# Substitutions in a minibinder against a DUF1798 family protein

The target was a DUF1798 family protein from Bacillaceae.

Target sequence: MSKTEALALTEQMLKLLDEINDLYEEVRATKKECDFTNEVEPFAKKADELTDSWQQRIEAVIQNEQGHFTGERHVGQVVENIRQLSVQAFYWSTSYSRFKGYLQSTQFLLKTMERQLKESE

Starting binder sequence: SEEERAREKREFARDFARFLGELLGISEDEALEILVRFAEFFRENGGSEEAIERASEYFKDEVGDRKEIVEMIFFMLRTSNLEDLPELLAQ

All structures and outcomes described here were computed rather than measured, so they remain plausible but untested predictions.

Trial 1. The substitution p.Asp15Phe, in helix 1 of the binder, was predicted to impair binding relative to the starting design, which served as the reference (the best design so far). Asp15 had formed a hydrogen bond with target Tyr102, and the variant could not be placed confidently on the target. A phenyl ring cannot make that bond, which may explain the setback.

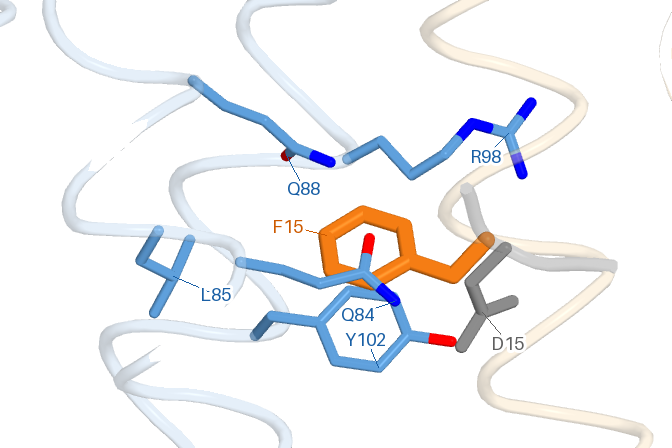
Close-up of p.Asp15Phe, with the old side chain in gray, the new one in orange and target residues, including Gln84, Arg98 and Tyr102, in blue. Throughout, dashed lines are the polar contacts of just the one model drawn; the text counts only contacts that most of the models share.

Trial 2. With p.Asp15Ser, predicted binding was about the same, and the reference stayed as it was. Serine kept the hydrogen bond to target Tyr102 and added one to target Gln84. A small polar group seemed able to stand in for aspartate, although the extra bond brought no evident benefit.

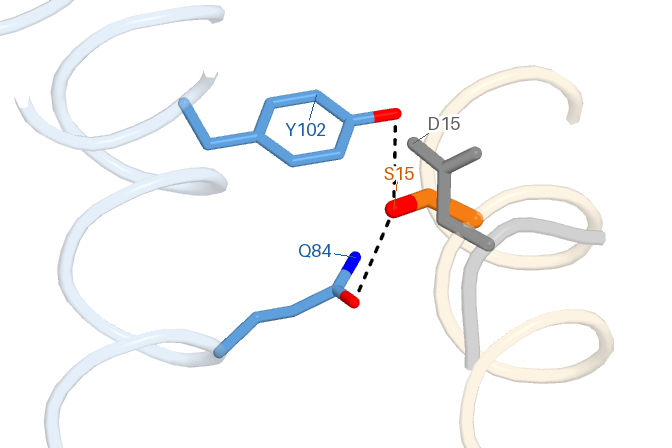
The substitution p.Asp15Ser beside target Gln84 and Tyr102.

Trial 3. One position along, p.Phe16Asn left the design about as likely to bind, by the model, and was not adopted. Both residues only grazed target Gln84. Binder Phe12 lost its backbone hydrogen bond to that glutamine and binder Met76 stopped packing against it, apparently at little net cost.

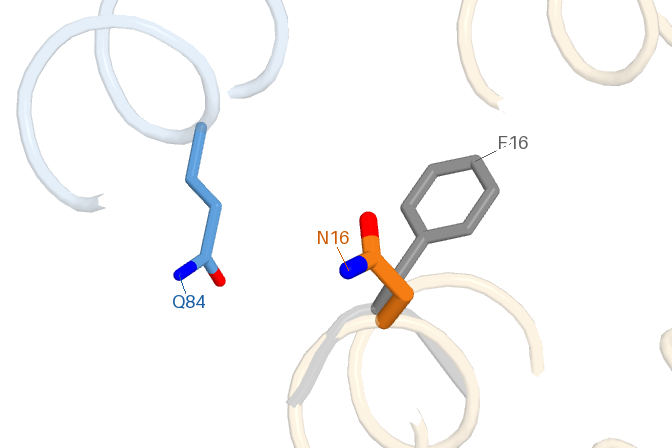
The substitution p.Phe16Asn beside target Gln84.

Trial 4. Also in helix 1, p.Phe12Leu gave a poorer predicted binder. Phe12 had rested against target Glu80 and Gln84, with a backbone hydrogen bond to the latter. The variant had no reliable placement, but leucine may have covered these side chains less well than the broad ring did.

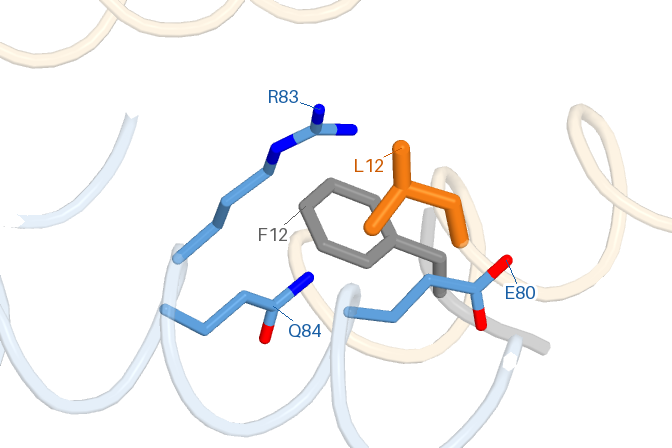
View of p.Phe12Leu with target Glu80, Arg83 and Gln84.

Trial 5. The design carrying p.Leu23Phe was less likely to bind, by the model. Leu23, in helix 1, had packed against target Tyr91, and the modelled complex became uncertain after the change. Aromatic rings can pair well, but perhaps this one was too large or rigid for the space leucine occupied.

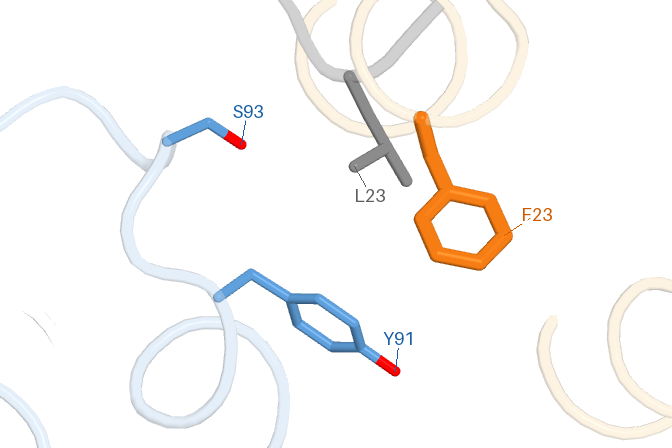
View of p.Leu23Phe with target Tyr91 and Ser93.

Trial 6. In helix 4 of the binder, p.Arg78Ala was predicted to impair binding. Arg78 had made no consistent contact with the target, and the variant could not be positioned with confidence, so the contacts did not explain this result.

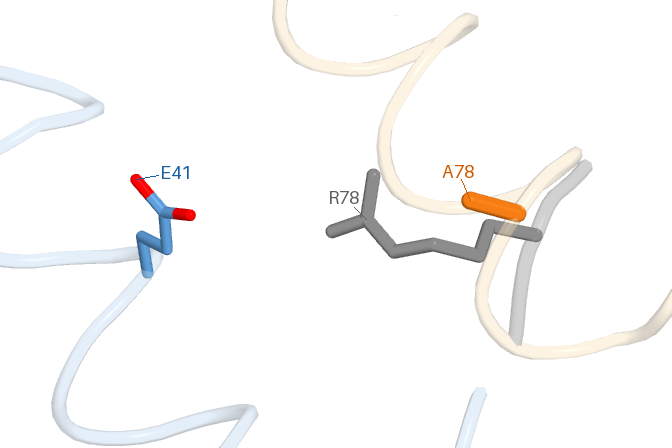
The substitution p.Arg78Ala shown with target Glu41.

Trial 7. A poorer predicted binder came from p.Asp15Ile. Isoleucine has no polar group to take over the hydrogen bond from Asp15 to target Tyr102, and no dependable arrangement of the complex emerged. As with phenylalanine, a nonpolar side chain seemed ill suited to this polar patch.

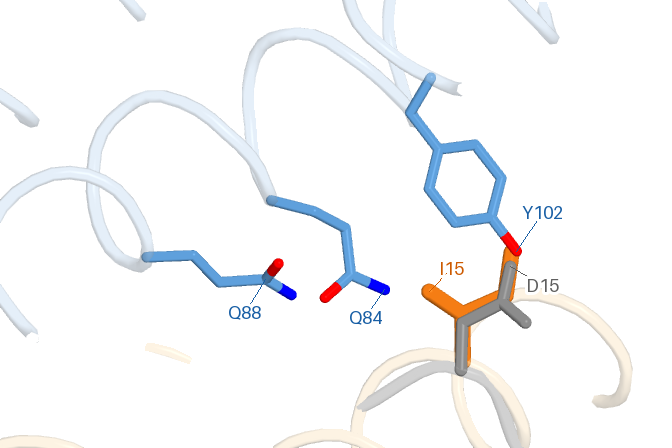
Close-up of p.Asp15Ile with target Gln84, Gln88 and Tyr102.

Trial 8. After p.Phe19Leu, in helix 1, the design was far less likely to bind, by the model. Phe19 had lain against target Gln88 and Tyr91, whereas the variant's position on the target was unresolved. Since leucine is also hydrophobic, the size and flat shape of the ring probably mattered.

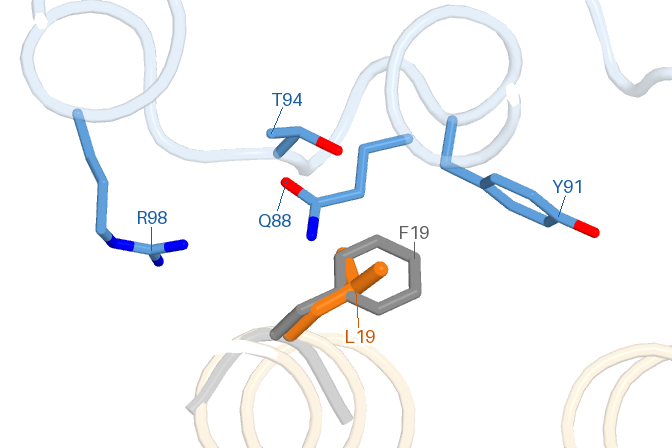
The p.Phe19Leu variant overlaid on the reference pose, with target Gln88, Tyr91, Thr94 and Arg98.

Trial 9. The substitution p.Asp15Leu was predicted to impair binding, so the starting design remained the reference. Leucine could not reproduce aspartate's hydrogen bond to target Tyr102, and its own contacts were uncertain. Three differently shaped hydrophobic residues had now fared poorly here while serine was tolerated, suggesting a need for polarity.

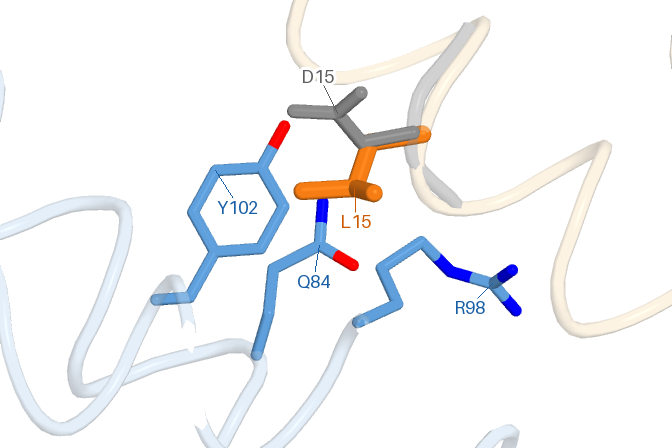
Close-up of p.Asp15Leu with target Gln84, Arg98 and Tyr102.

Trial 10. In helix 4, p.Glu71Lys produced a far better predicted binder, which became the reference. Like the glutamate, Lys71 packed against target Phe36 and hydrogen-bonded to target Thr37. Elsewhere, binder Phe19 and Glu22 gained packing against target Thr94, and binder Met76 against target Val87. The unchanged local contacts did not explain the gain. One possibility is that a positive charge better suited a target region containing Asp35 and Glu41, letting the whole binder settle more closely.

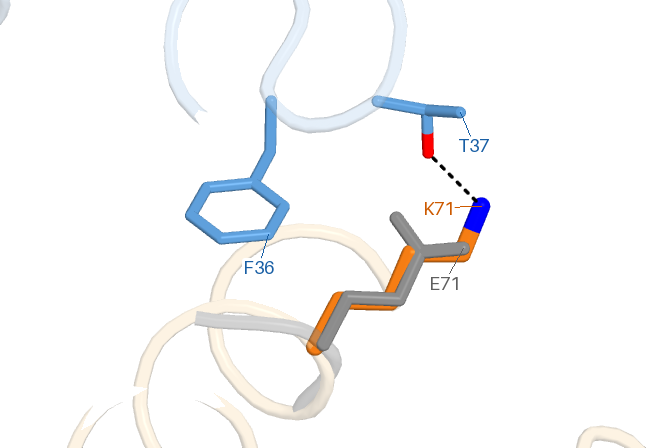
The substitution p.Glu71Lys beside target Phe36 and Thr37.

Trial 11. Added to the design with Lys71, p.Met72Phe was predicted to impair binding severely. Met72 had nestled against target Phe36 and Val87, and the variant yielded no trustworthy pose. Flexible methionine can bend to fit between hydrophobic neighbours, which a rigid ring may have been unable to do.

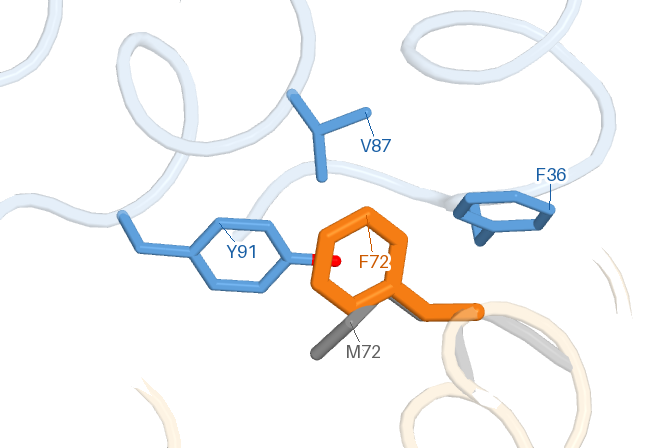
The p.Met72Phe variant overlaid on the reference pose, with target Phe36, Val87 and Tyr91.

Trial 12. With p.Asp15Asn, the design was more likely to bind, by the model, and the new reference carried both Asn15 and Lys71. Asp15 had packed against and hydrogen-bonded to target Tyr102, whereas Asn15 only brushed target Gln84 and Tyr102. Meanwhile, target Glu80 gained a hydrogen bond from binder Ser80 and was no longer close to the like charge of binder Glu8. The benefit may have come from these indirect changes, with the neutral amide keeping position 15 polar.

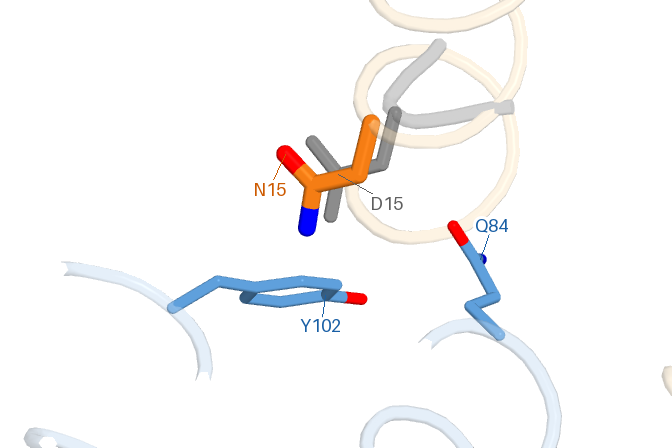
View of p.Asp15Asn with target Gln84 and Tyr102.

Trial 13. In helix 1, p.Glu22Lys made a far poorer predicted binder. Glu22 had packed against target Thr94, Ser95 and Arg98, accepting a hydrogen bond from the Ser95 backbone and forming a salt bridge with Arg98. The variant could not be placed reliably. Lysine cannot accept that bond and would be expected to repel the arginine.

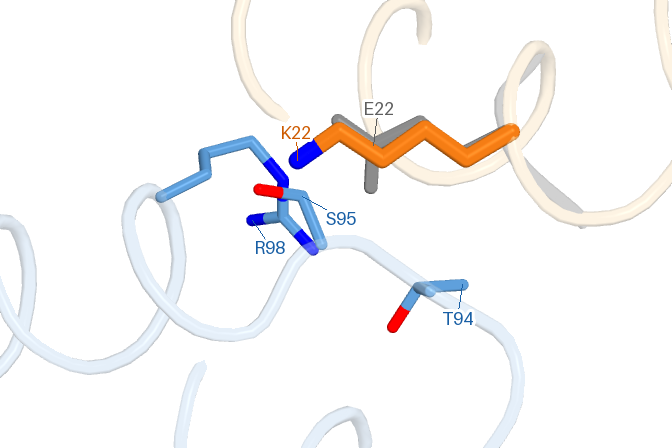
The p.Glu22Lys variant overlaid on the reference pose, with target Thr94, Ser95 and Arg98.

Trial 14. The substitution p.Phe19Ala was predicted to impair binding greatly. In the reference, Phe19 spanned target Gln88, Tyr91, Thr94 and Arg98, but alanine reached only Gln88. Binder Glu22 also lost its packing against Thr94 and Arg98, and binder Arg18 came near the like charge of Arg98. A new hydrogen bond from binder Asn15 to target Tyr102 did not compensate. The ring appeared to support its neighbours' contacts as well as making its own.

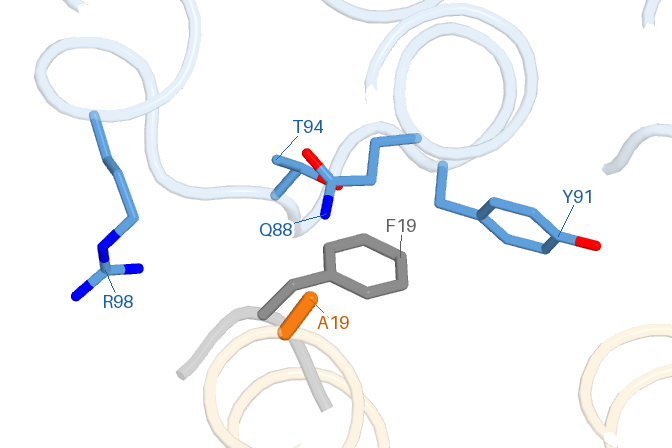
Close-up of p.Phe19Ala with target Gln88, Tyr91, Thr94 and Arg98.

Trial 15. By the model, p.Met76Tyr in helix 4 left the design far less likely to bind. Met76 had packed against target Gln84 and Val87, while tyrosine lay against target Arg83 and Val87 and hydrogen-bonded to the Arg83 backbone. Binder Asn15 gained a hydrogen bond to target Tyr102. However, binder Phe19 and Glu22 lost their packing with target Thr94, Glu22 also lost that with target Ser95, and binder Arg18 approached the positive target Arg98. The bulkier residue may have shifted the binder, gaining local contacts at the expense of helix 1.

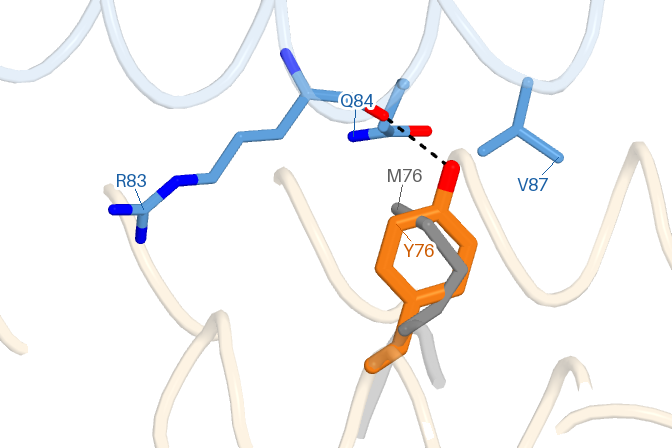
View of p.Met76Tyr with target Arg83, Gln84 and Val87.

Trial 16. The p.Glu22Leu variant was a poorer predicted binder. Leucine only skimmed target Ser93 and Ser95, giving up glutamate's salt bridge with target Arg98 and its hydrogen bond to the Ser95 backbone. Binder Arg18 also came close to Arg98. New hydrogen bonds from binder Asn15 to target Gln84 and from binder Glu68 to target Thr37 did not make up the difference. The penalty was milder than with lysine, plausibly because the charge was removed without being reversed.

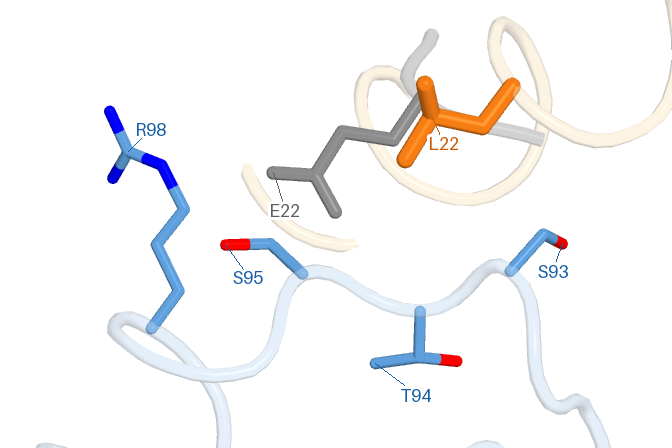
Close-up of p.Glu22Leu with target Ser93, Thr94, Ser95 and Arg98.

Trial 17. In helix 4, p.Phe75Asp was predicted to impair binding sharply. Phe75 had sat among target Phe36, Glu41, Ala44, Lys45 and Val87, and no convincing complex was found for the variant. Aspartate probably left this largely nonpolar surface uncovered while bringing a negative charge near Glu41.

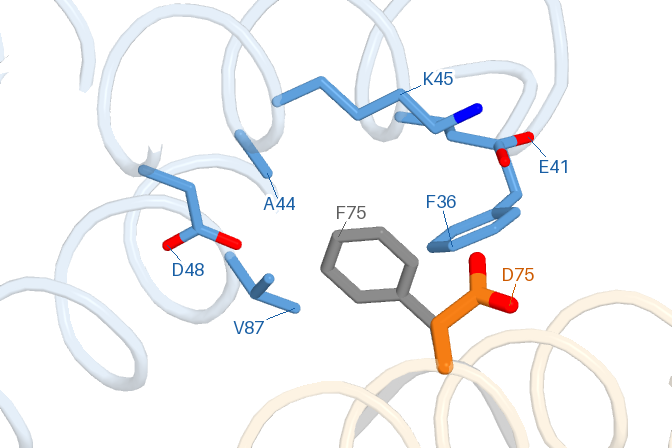
The p.Phe75Asp variant overlaid on the reference pose, with target Phe36, Glu41, Ala44, Lys45, Asp48 and Val87.

Trial 18. With p.Phe19Tyr, the design was much less likely to bind, by the model. Tyrosine adds only a hydroxyl to the ring that had contacted target Gln88, Tyr91, Thr94 and Arg98, yet the binder's placement became doubtful. Together with leucine and alanine, this suggested a site closely fitted to phenylalanine, perhaps with no room or partner for the hydroxyl.

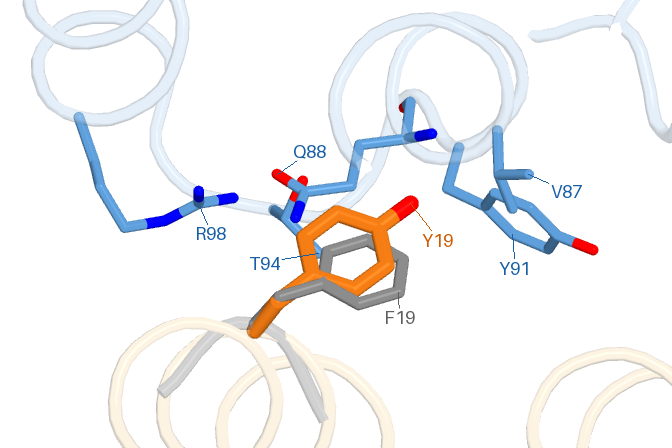
The p.Phe19Tyr variant overlaid on the reference pose, with target Val87, Gln88, Tyr91, Thr94 and Arg98.

Trial 19. In helix 4, p.Thr79Ile was predicted to improve binding and was kept. Isoleucine preserved the backbone hydrogen bond that threonine had made to target Arg83, and added packing against target Asp48 and Arg83. Both side chains branch near the backbone, so the larger one may have extended the contact surface without disturbing the fit.

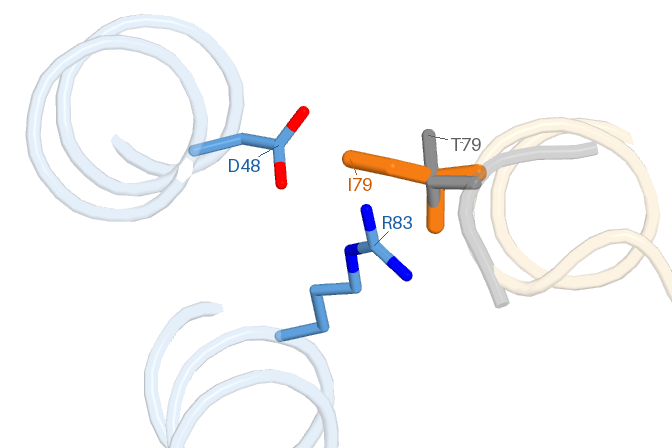
The substitution p.Thr79Ile beside target Asp48 and Arg83.

The best design overall combined p.Asp15Asn, p.Glu71Lys and p.Thr79Ile. It was a far better predicted binder than the starting design, and its interface was modelled with confidence.

Final binder sequence: SEEERAREKREFARNFARFLGELLGISEDEALEILVRFAEFFRENGGSEEAIERASEYFKDEVGDRKEIVKMIFFMLRISNLEDLPELLAQ

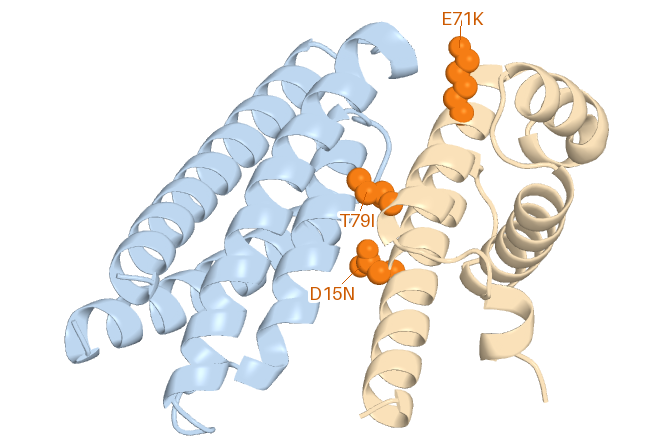
The whole final complex, with the target in pale blue, the binder in pale orange and the side chains that differ from the start as orange spheres.

Against this target, the predictions favored an interface carried by binder helices 1 and 4. On helix 1, they favored phenylalanine at position 19, against target Gln88, Tyr91, Thr94 and Arg98, and glutamate at 22, paired with target Arg98 and the Ser95 backbone. Phenylalanine was preferred to leucine at binder position 12, and the reverse held at 23. Position 15 suited a compact polar residue, best of all asparagine, which hydrogen-bonded to target Tyr102 in the final complex.

On helix 4, the predictions favored flexible methionines at 72 and 76 and phenylalanine at 75, which together covered the target surface around Phe36 and Val87. They also favored lysine at 71, beside target Phe36 and Thr37, and isoleucine at 79, against target Asp48 and Arg83.

By the model, the binder changes to avoid were hydrophobic residues at 15, smaller or hydroxyl-bearing replacements at 19, loss or reversal of the charge at 22, aromatic rings at 72 or 76, and aspartate at 75. Keeping binder Arg78 was also favored over trimming it to alanine, even though it had no steady partner on the target.